Substitutions in an antibody Fv against bacterial acyl carrier protein

The target was a bacterial acyl carrier protein, a member of the family of small, acidic proteins that carry growing acyl chains between enzymes.

Target sequence: MDKNQINQEVTDLLVKLFELDAADITPESRLYEDLELDSIDAVDMVVHLQKRTGKKIRPEMFRSVRTVQDVVDAVEQLIHEG

The site spanned helices and loops rich in aspartate and glutamate, with a few hydrophobic and basic residues among them. The binder was an antibody Fv.

Starting design: VH: QVQLQQPGSELVRPGASVKLSCKASGYTLTKSLIHWVKQRPGQGLEWIGNIRASSGKINYNEKFKRKATLTVDTSSNTAYMELSSLTSEDSAVYFCTVRRQVYWGQGTSVTVSS VL: DVVMTQTPLSLPVSLGDQASISCRSSQSVVDDLGIIRLHWYLQKPGQSPKLLIYKASNRLSGVPDRFSGSGSGTDFTLKISRVEAEDLGVYFCSQSRQLPHTFGGGTKLEIK

Here is the predicted structure of the unmutated complex.
């Protein structure tokens, strides 16, 4: 799964989970400030990313994740750890 | 500190129209999906529809599609719902709500009276 | 439309009692991602609805832990472990799985 595919999957997930519009989501979009997610929403996002990737995502990774790009980068790292 | 300010009441005549406002403070509507909900005494809650402020895209409950018109003025941070051809069936409290129904206005009580 | 049926319509309690409110949907409110699009609100007299529980079991920040939600598919329950005076009012369930969003008819929690 390449970075463009990861970005598309993250965007699709955000749209489906949180009543967002793909046109409102950019790599710079801040999860809490721009997309209005709360900590429970972030957990939901993590749960579904784990299902799609088959990789365990540790909760501490979310403390440093602020933007959509940060999510994409974190997922790419997990897939690489393989 | 998020507030959705709605007028407390509107008294209108049958057949007229009314435009209800929902002005946000402490919250920017441009990123929002704004929902409208009707509540008549004894009838419970009915979802009217929503509007995506960024695109103007609207979903209506089919029951209200020819009754309600949703708009948003992002420059004034205000959502609007216009109700047309008013009848006694339209007498109700109307709420706006945002942020996946976390924030609600206090509601506008519309009374349609001859 | 998805029909949401709440029982009981009225639930008289004494303060400190456990209360249990049921909500049943005419079809599944679980979406393609497995997210349960079922939510619970409390409306006190003269006020707007307040979201308590979203996605069946998640308490909104600031909601006391005596509130809990459970269920899946079409059958859902809101429980209040020890009713307090501030909990009185009308409880609604709602679904956001499909348009139009729909609400249950309400359950009035009141003092015996």
């Amino acid at each position: 799964m390449d970075k463009n595919q990861i970005n598309q999957e993250v965007t699709d997930l955000l749209v489906k989970l949180f009543e967002l519009d793909a046109a409102d989501i950019t790599p710079e979009s801040r999860l809490y400030e721009d997309l209005e997610l709360d900590s429970i929403d972030a957990v939901d996002m993590v749960v579904h990313l784990q299902k799609r990737t088959g990789k365990k995502i540790r909760p501490e990774m979310f403390r440093s994740v602020r933007t959509v790009q940060d999510v994409v980068d974190a997922v790419e790292q997990l897939i690489h750890e393989g | 500190q998020v507030q959705l300010q709605q007028p407390g009441s509107e008294l209108v005549r049958p057949g007229a129209s009314v435009k209800l406002s929902c002005k946000a403070s402490g919250y920017t509507l441009t990123k929002s999906l704004i929902h409208w909900v009707k509540q008549r005494p004894g009838q419970g809650l009915e979802w009217i529809g929503n509007i995506r402020a960024s695109s103007g895209k609207i979903n209506y409950n089919e029951k209200f599609k020819r009754k309600a018109t949703l708009t948003v003025d992002t420059s004034s941070n205000t959502a609007y719902m216009e109700l047309s051809s008013l009848t006694s069936e339209d007498s109700a409290v109307y709420f706006c709500t945002v942020r996946r129904q976390v924030y609600w206005g206090q509601g506008t009580s519309v009374t349609v009276s001859s | 439309d998805v029909v949401m049926t709440q029982t009981p319509l009225s639930l008289p309690v004494s303060l400190g009692d456990q209360a249990s409110i049921s909500c049943r949907s005419s079809q599944s409110v679980v979406d393609d991602l497995g997210i349960i699009r079922l939510h619970w609100y409390l409306q006190k007299p003269g006020q707007s609805p307040k979201l308590l529980i979203y996605k069946a079991s998640n308490r909104l920040s600031g909601v006391p832990d005596r509130f809990s939600g459970s269920g899946s598919g079409t059958d859902f329950t809101l429980k209040i472990s020890r009713v307090e005076a501030e909990d009185l009012g009308v409880y609604f369930c709602s679904q956001s799985r499909q348009l139009p969003h729909t609400f249950g008819g309400g359950t009035k929690l009141e003092i015996k």

All structures and binding effects described here were computed, and none was measured. Numbering is sequential along each chain, and binder residues are marked heavy or light.

In the starting model, heavy Arg99 and Arg100 of CDR-H3 hydrogen-bonded to the backbone of target Glu36, and heavy Arg100 also paired with target Asp41. Heavy Arg52 of CDR-H2 lay along target Glu19 to Asp21. CDR-L1 covered target Lys16 and Leu17, while light Tyr54 and Lys55 faced the target stretch from Asp38 to Asp44.

Mutant 1. Light Ile35Leu + light Arg37Leu, both in CDR-L1, left predicted binding essentially unchanged. Light Leu35 rested against target Leu17 and His48 as the isoleucine had. Light Leu37 gave up the arginine's hydrogen bonds to the backbone of target Lys16 and Leu17, a loss that new heavy-chain hydrogen bonds to target Phe18, Glu19 and Leu20 may have offset. The starting design remained the running best.

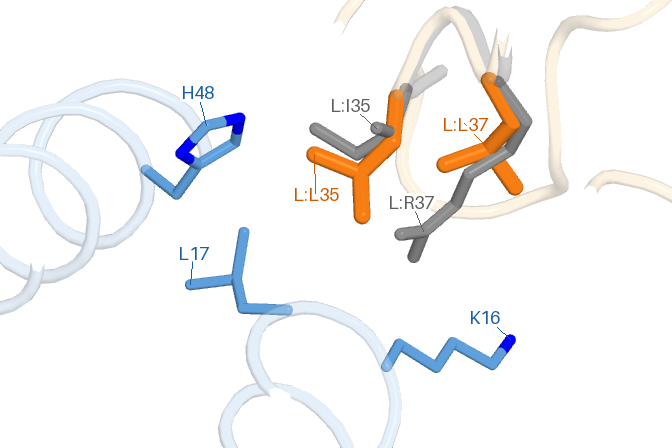
Light Ile35Leu + light Arg37Leu near target Lys16, Leu17 and His48, with the old binder laid onto the new pose, old side chains in gray, new ones in orange and target residues in blue. Only one of the repeated predictions is pictured each time, with dashes for its possible hydrogen bonds; the description keeps to bonds found in a majority of the models.

Mutant 2. Heavy Arg99Gln + heavy Arg100Ile + light Tyr54Leu greatly reduced predicted binding. The arginines had held target Glu36 and Asp41, and the framework tyrosine had hydrogen-bonded to target Asp38. The mutant could not be placed reliably on the target. Removing two positive charges opposite an acidic surface was a plausible cause, although the three substitutions were not separated.

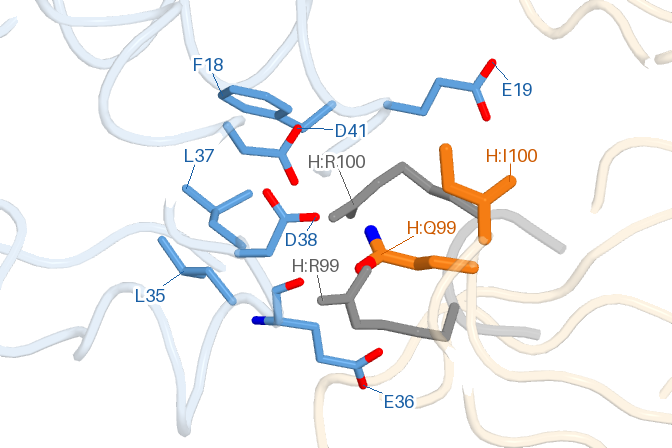
Heavy Arg99Gln + heavy Arg100Ile, with target Phe18, Glu19, Glu36, Asp38 and Asp41.

Mutant 3. With heavy Lys31Phe, in CDR-H1, predicted affinity was about the same. The lysine had leaned on target Asp34, whereas the phenylalanine lay against target Asp24. Trading one packing contact with an aspartate for another apparently offered little, and the substitution was not kept.

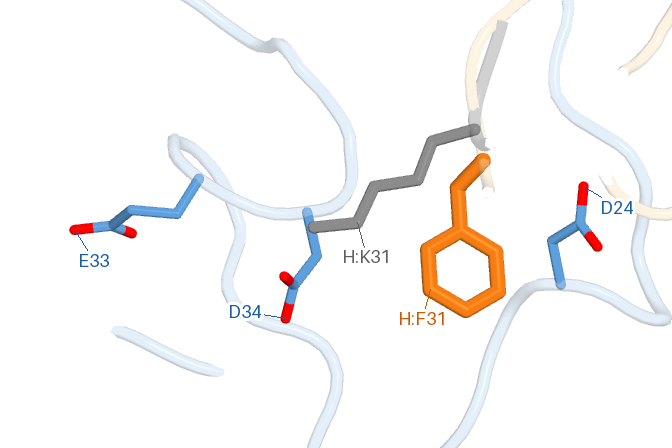
Heavy Lys31Phe, with target Asp24, Glu33 and Asp34.

Mutant 4. The framework substitution light Tyr54Ser improved predicted binding. The tyrosine had engaged target Asp38 and Ile40, while the serine made no lasting contact, and light Lys55 lost its salt bridge to target Asp41. In return, heavy His35 gained a hydrogen bond to target Glu19, and heavy Arg100 gained one to the backbone of target Phe18. The smaller side chain may have let the heavy chain settle better in this background. This mutant became the running best.

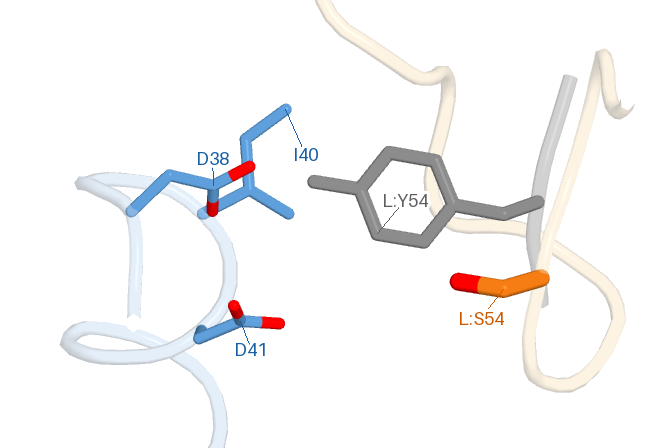
Light Tyr54Ser, with target Asp38, Ile40 and Asp41.

Mutant 5. Heavy Arg99Met + light Arg37Tyr + light Lys55Tyr was disfavored by the calculation. Heavy Met99 and light Tyr37 only grazed the target, where the arginines had hydrogen-bonded to the backbone of target Glu36 and Lys16, respectively. In CDR-L2, light Tyr55 kept the lysine's contacts with target Leu17 and reached His48, but lacked the salt bridge to target Asp44. The added packing probably did not repay the loss of three positive charges.

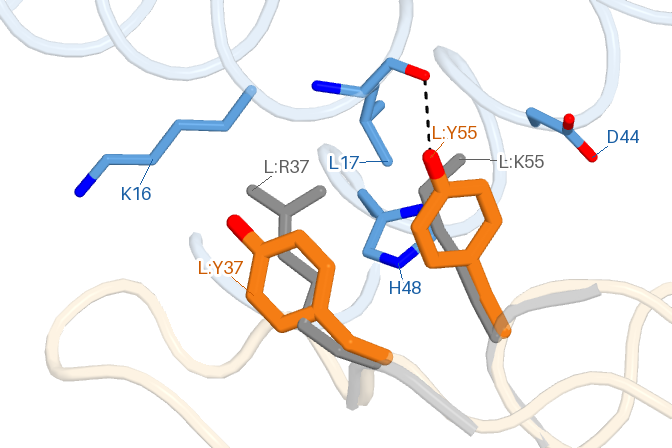
Light Arg37Tyr + light Lys55Tyr near target Lys16, Leu17, Asp44 and His48, with the old binder laid onto the new pose.

Mutant 6. Heavy Arg100Ser gave far lower predicted affinity. In the running best, this arginine lay against target Phe18 and Glu19, hydrogen-bonded to the backbone of the former and formed a salt bridge with target Asp41. With serine, no dependable binding geometry emerged, suggesting that the arginine's reach and charge anchored the complex.

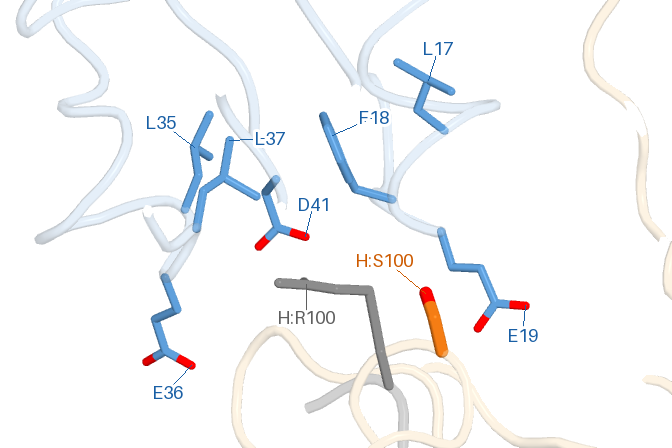
Heavy Arg100Ser, with target Phe18, Glu19, Glu36 and Asp41.

Mutant 7. Heavy Arg100Thr reduced predicted binding. Threonine preserved the packing against target Phe18 and Glu19, but neither the backbone hydrogen bond nor the salt bridge to target Asp41. Its extra methyl group may explain why it cost less than serine, though packing alone seemed unable to replace the arginine.

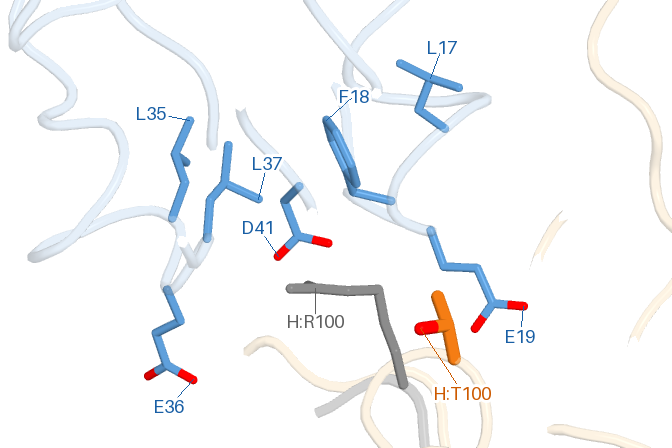
Heavy Arg100Thr, with target Phe18, Glu19, Glu36 and Asp41.

Mutant 8. For heavy Gln101Gly, in CDR-H3, predicted affinity was lower. The glutamine had only brushed target Glu19 and the glycine made no persistent contact, so the contacts did not explain the result. Glycine might have loosened the loop that presented the two neighboring arginines.

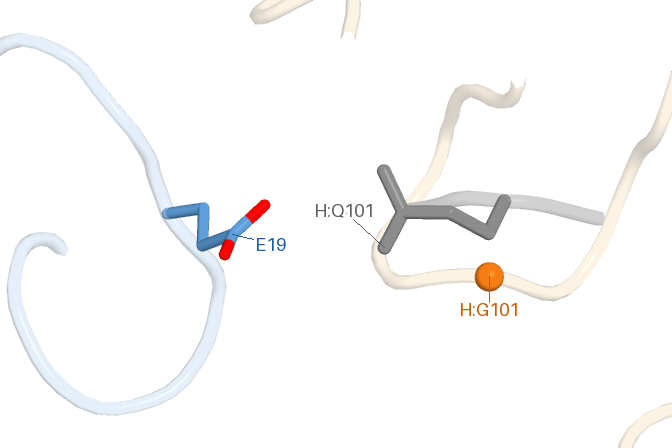
Heavy Gln101Gly, with target Glu19.

Mutant 9. Heavy Ser55Arg + light Arg37Phe + light Lys55Trp was favored by the calculation. In CDR-H2, heavy Ser55 had scarcely reached target Asp21, whereas the arginine formed salt bridges with both target Asp21 and Asp24. Light Phe37 replaced a backbone hydrogen bond to target Lys16 with packing, and light Trp55 lay on target Leu17 without the lysine's polar bonds. Light Asp31 and Asp32 also gained salt bridges to target Lys16, perhaps helped by the removal of a nearby positive charge. No single substitution could be credited, and all three passed into the new running best.

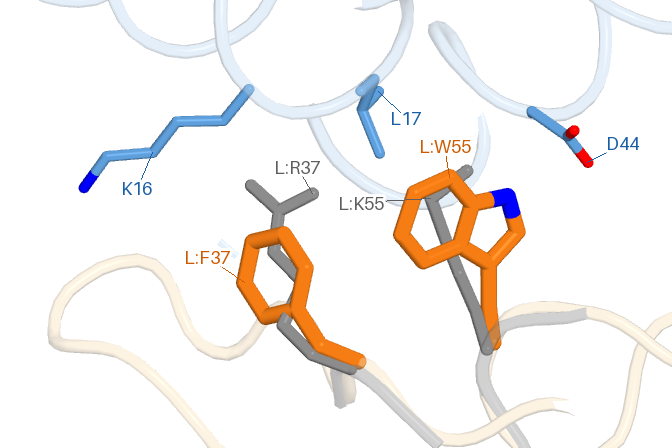
Light Arg37Phe + light Lys55Trp near target Lys16, Leu17 and Asp44, with the old binder laid onto the new pose.

Mutant 10. With heavy Arg55Ser + light Leu33Glu + light Phe37Arg, predicted binding was sharply reduced. Heavy Ser55 lost both salt bridges to target Asp21 and Asp24. Light Glu33 paired with target Lys16 and Arg52 but gave up the leucine's packing against target Asp12. Light Arg37 regained its backbone hydrogen bond to target Lys16, while light Asp31 and Asp32 lost their salt bridges to that lysine. The new charge pairs apparently could not replace those removed.

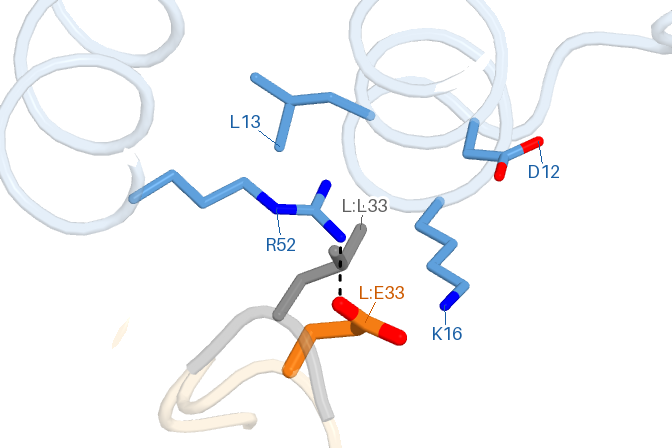
Light Leu33Glu, with target Asp12, Leu13, Lys16 and Arg52.

Mutant 11. Heavy Ala53Gly + light Ser54Tyr gave much higher predicted affinity. Where the serine had made no steady contact, the restored tyrosine packed against and hydrogen-bonded to target Asp44, a different partner from those it had at the start. That aspartate had earlier paired with light Lys55, so the change to tryptophan may have freed it, which would reconcile this result with mutant 4. Heavy position 53, in CDR-H2, held no steady contact as either residue, but glycine may have helped heavy Arg52 make its added hydrogen bond to the backbone of target Leu20. Both substitutions were carried forward in the running best.

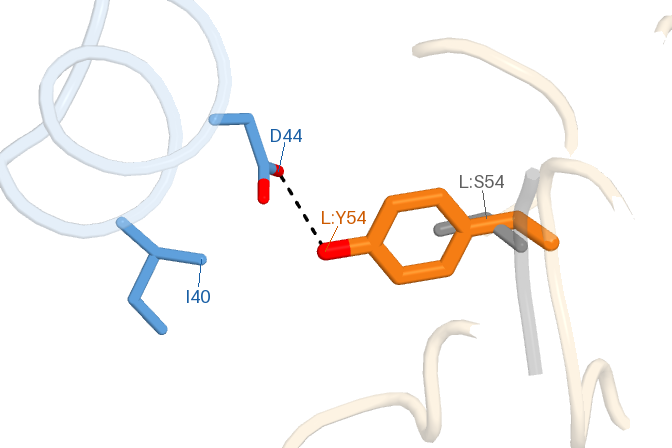
Light Ser54Tyr, with target Ile40 and Asp44.

Mutant 12. Heavy Arg52Ile + light Phe37Tyr was strongly disfavored by the calculation. The isoleucine still touched target Asp21, but could not supply the arginine's hydrogen bonds to the backbone of target Glu19 and Leu20. Either ring at light position 37 only skimmed target Lys16, although light Asp31 lost its salt bridge there. The missing backbone bonds were a likely cause, but the tyrosine may also have contributed.

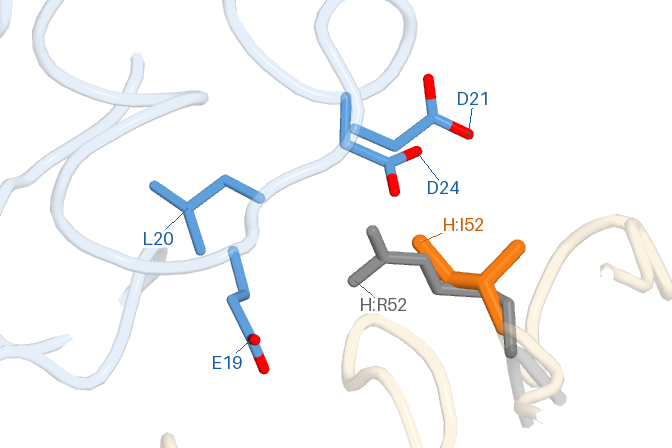
Heavy Arg52Ile, with target Glu19, Leu20, Asp21 and Asp24.

Mutant 13. Light Phe37Leu lowered predicted affinity. The phenylalanine had made only marginal contact with target Lys16, and the leucine made none that persisted. Nearby, light Asp31 lost its salt bridge to target Lys16 and light Ile35 its packing against target Leu13, suggesting that the ring helped mainly by supporting the shape of CDR-L1.

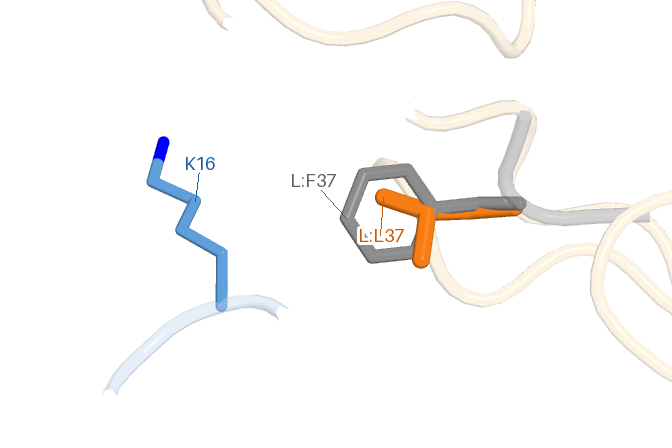
Light Phe37Leu, with target Lys16.

Mutant 14. After heavy Leu33Pro + light Asp31Ile, predicted binding was greatly reduced. The proline in CDR-H1 met target Glu19 as the leucine had. Light Ile31 offered target Lys16 only packing in place of a salt bridge, and light Asp32 lost its own bridge too. Heavy Arg52 also lost its bond to the backbone of target Leu20. Lost charge pairing, backbone strain from proline, or both could have been responsible.

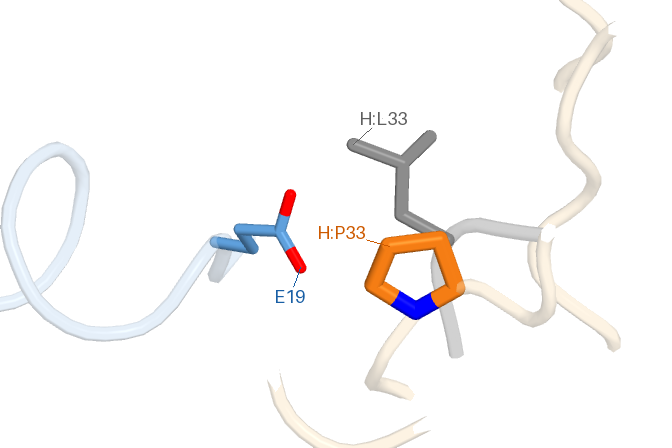
Heavy Leu33Pro, with target Glu19.

Mutant 15. Light Tyr54Phe made predicted affinity far lower. The ring still rested on target Asp44, but without a hydroxyl it could not hydrogen-bond to the carboxylate. Because only that group was removed, the result pointed to the hydrogen bond as the tyrosine's main contribution in this background.

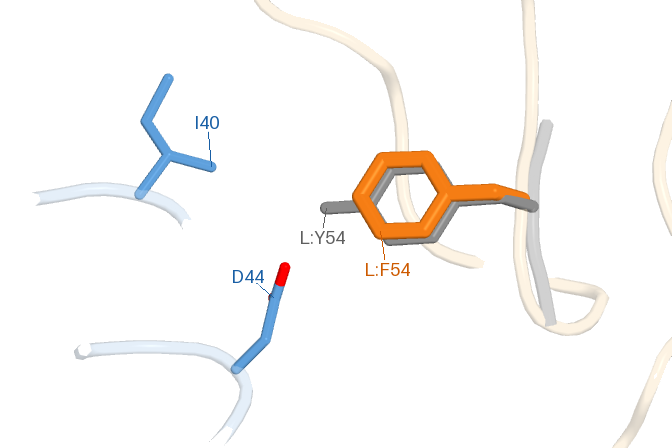
Light Tyr54Phe, with target Ile40 and Asp44.

Mutant 16. Heavy Arg100Val + heavy Gln101Pro was disfavored by a wide margin in the calculation. The arginine had engaged target Phe18, Glu19 and Asp41, with the glutamine just reaching target Glu19, and the mutant yielded no trustworthy pose. This agreed with the single substitutions at both positions, and proline may also have distorted CDR-H3.

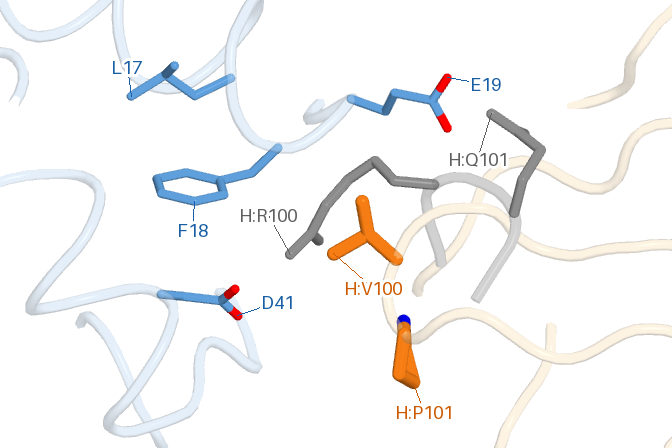
Heavy Arg100Val + heavy Gln101Pro laid onto the earlier design's pose, with target Leu17, Phe18, Glu19 and Asp41.

The best design overall was mutant 11, with predicted binding greatly improved over the start. It carried heavy Ala53Gly + heavy Ser55Arg + light Arg37Phe + light Lys55Trp, light position 54 having returned to tyrosine, and its interface was modelled with confidence.

Final design: VH: QVQLQQPGSELVRPGASVKLSCKASGYTLTKSLIHWVKQRPGQGLEWIGNIRGSRGKINYNEKFKRKATLTVDTSSNTAYMELSSLTSEDSAVYFCTVRRQVYWGQGTSVTVSS VL: DVVMTQTPLSLPVSLGDQASISCRSSQSVVDDLGIIFLHWYLQKPGQSPKLLIYWASNRLSGVPDRFSGSGSGTDFTLKISRVEAEDLGVYFCSQSRQLPHTFGGGTKLEIK

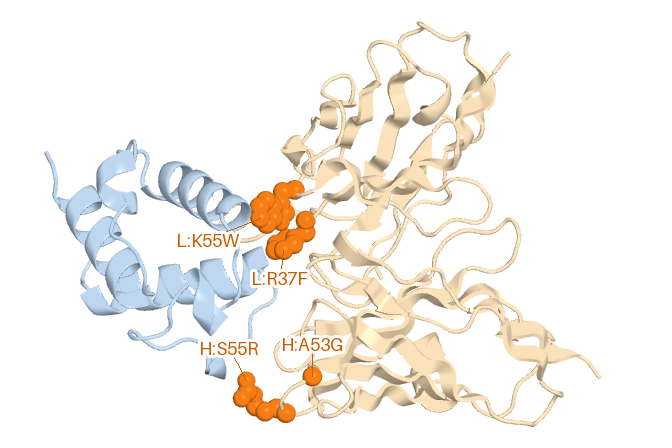
The whole final complex, with the target in pale blue, the binder in pale orange and the side chains that differ from the start as orange spheres.

On the heavy chain, the predictions favored arginines facing the target's carboxylates and exposed backbone. Heavy Arg100, against target Phe18, Glu19 and Asp41, had the most direct support. Heavy Arg99 paired with target Asp38 and Asp41, heavy Arg55 with target Asp21 and Asp24, and heavy Arg52 held the backbone of target Glu19 and Leu20, though these three were varied only in combinations.

On the light chain, the predictions favored more varied chemistry: acidic Asp31 and Asp32 around target Lys16, aliphatic light Leu33 and Ile35 over the helix bearing target Leu13 and Leu17, and aromatic light Phe37 and Trp55 beside them. With that tryptophan present, light position 54 was best as tyrosine, its hydroxyl reaching target Asp44. The calculations argued against short, neutral replacements for the heavy-chain arginines, glycine at heavy position 101, leucine in place of light Phe37 and removal of the light Tyr54 hydroxyl. They also disfavored the combinations that introduced proline into a heavy-chain loop or broke the aspartate salt bridges to target Lys16.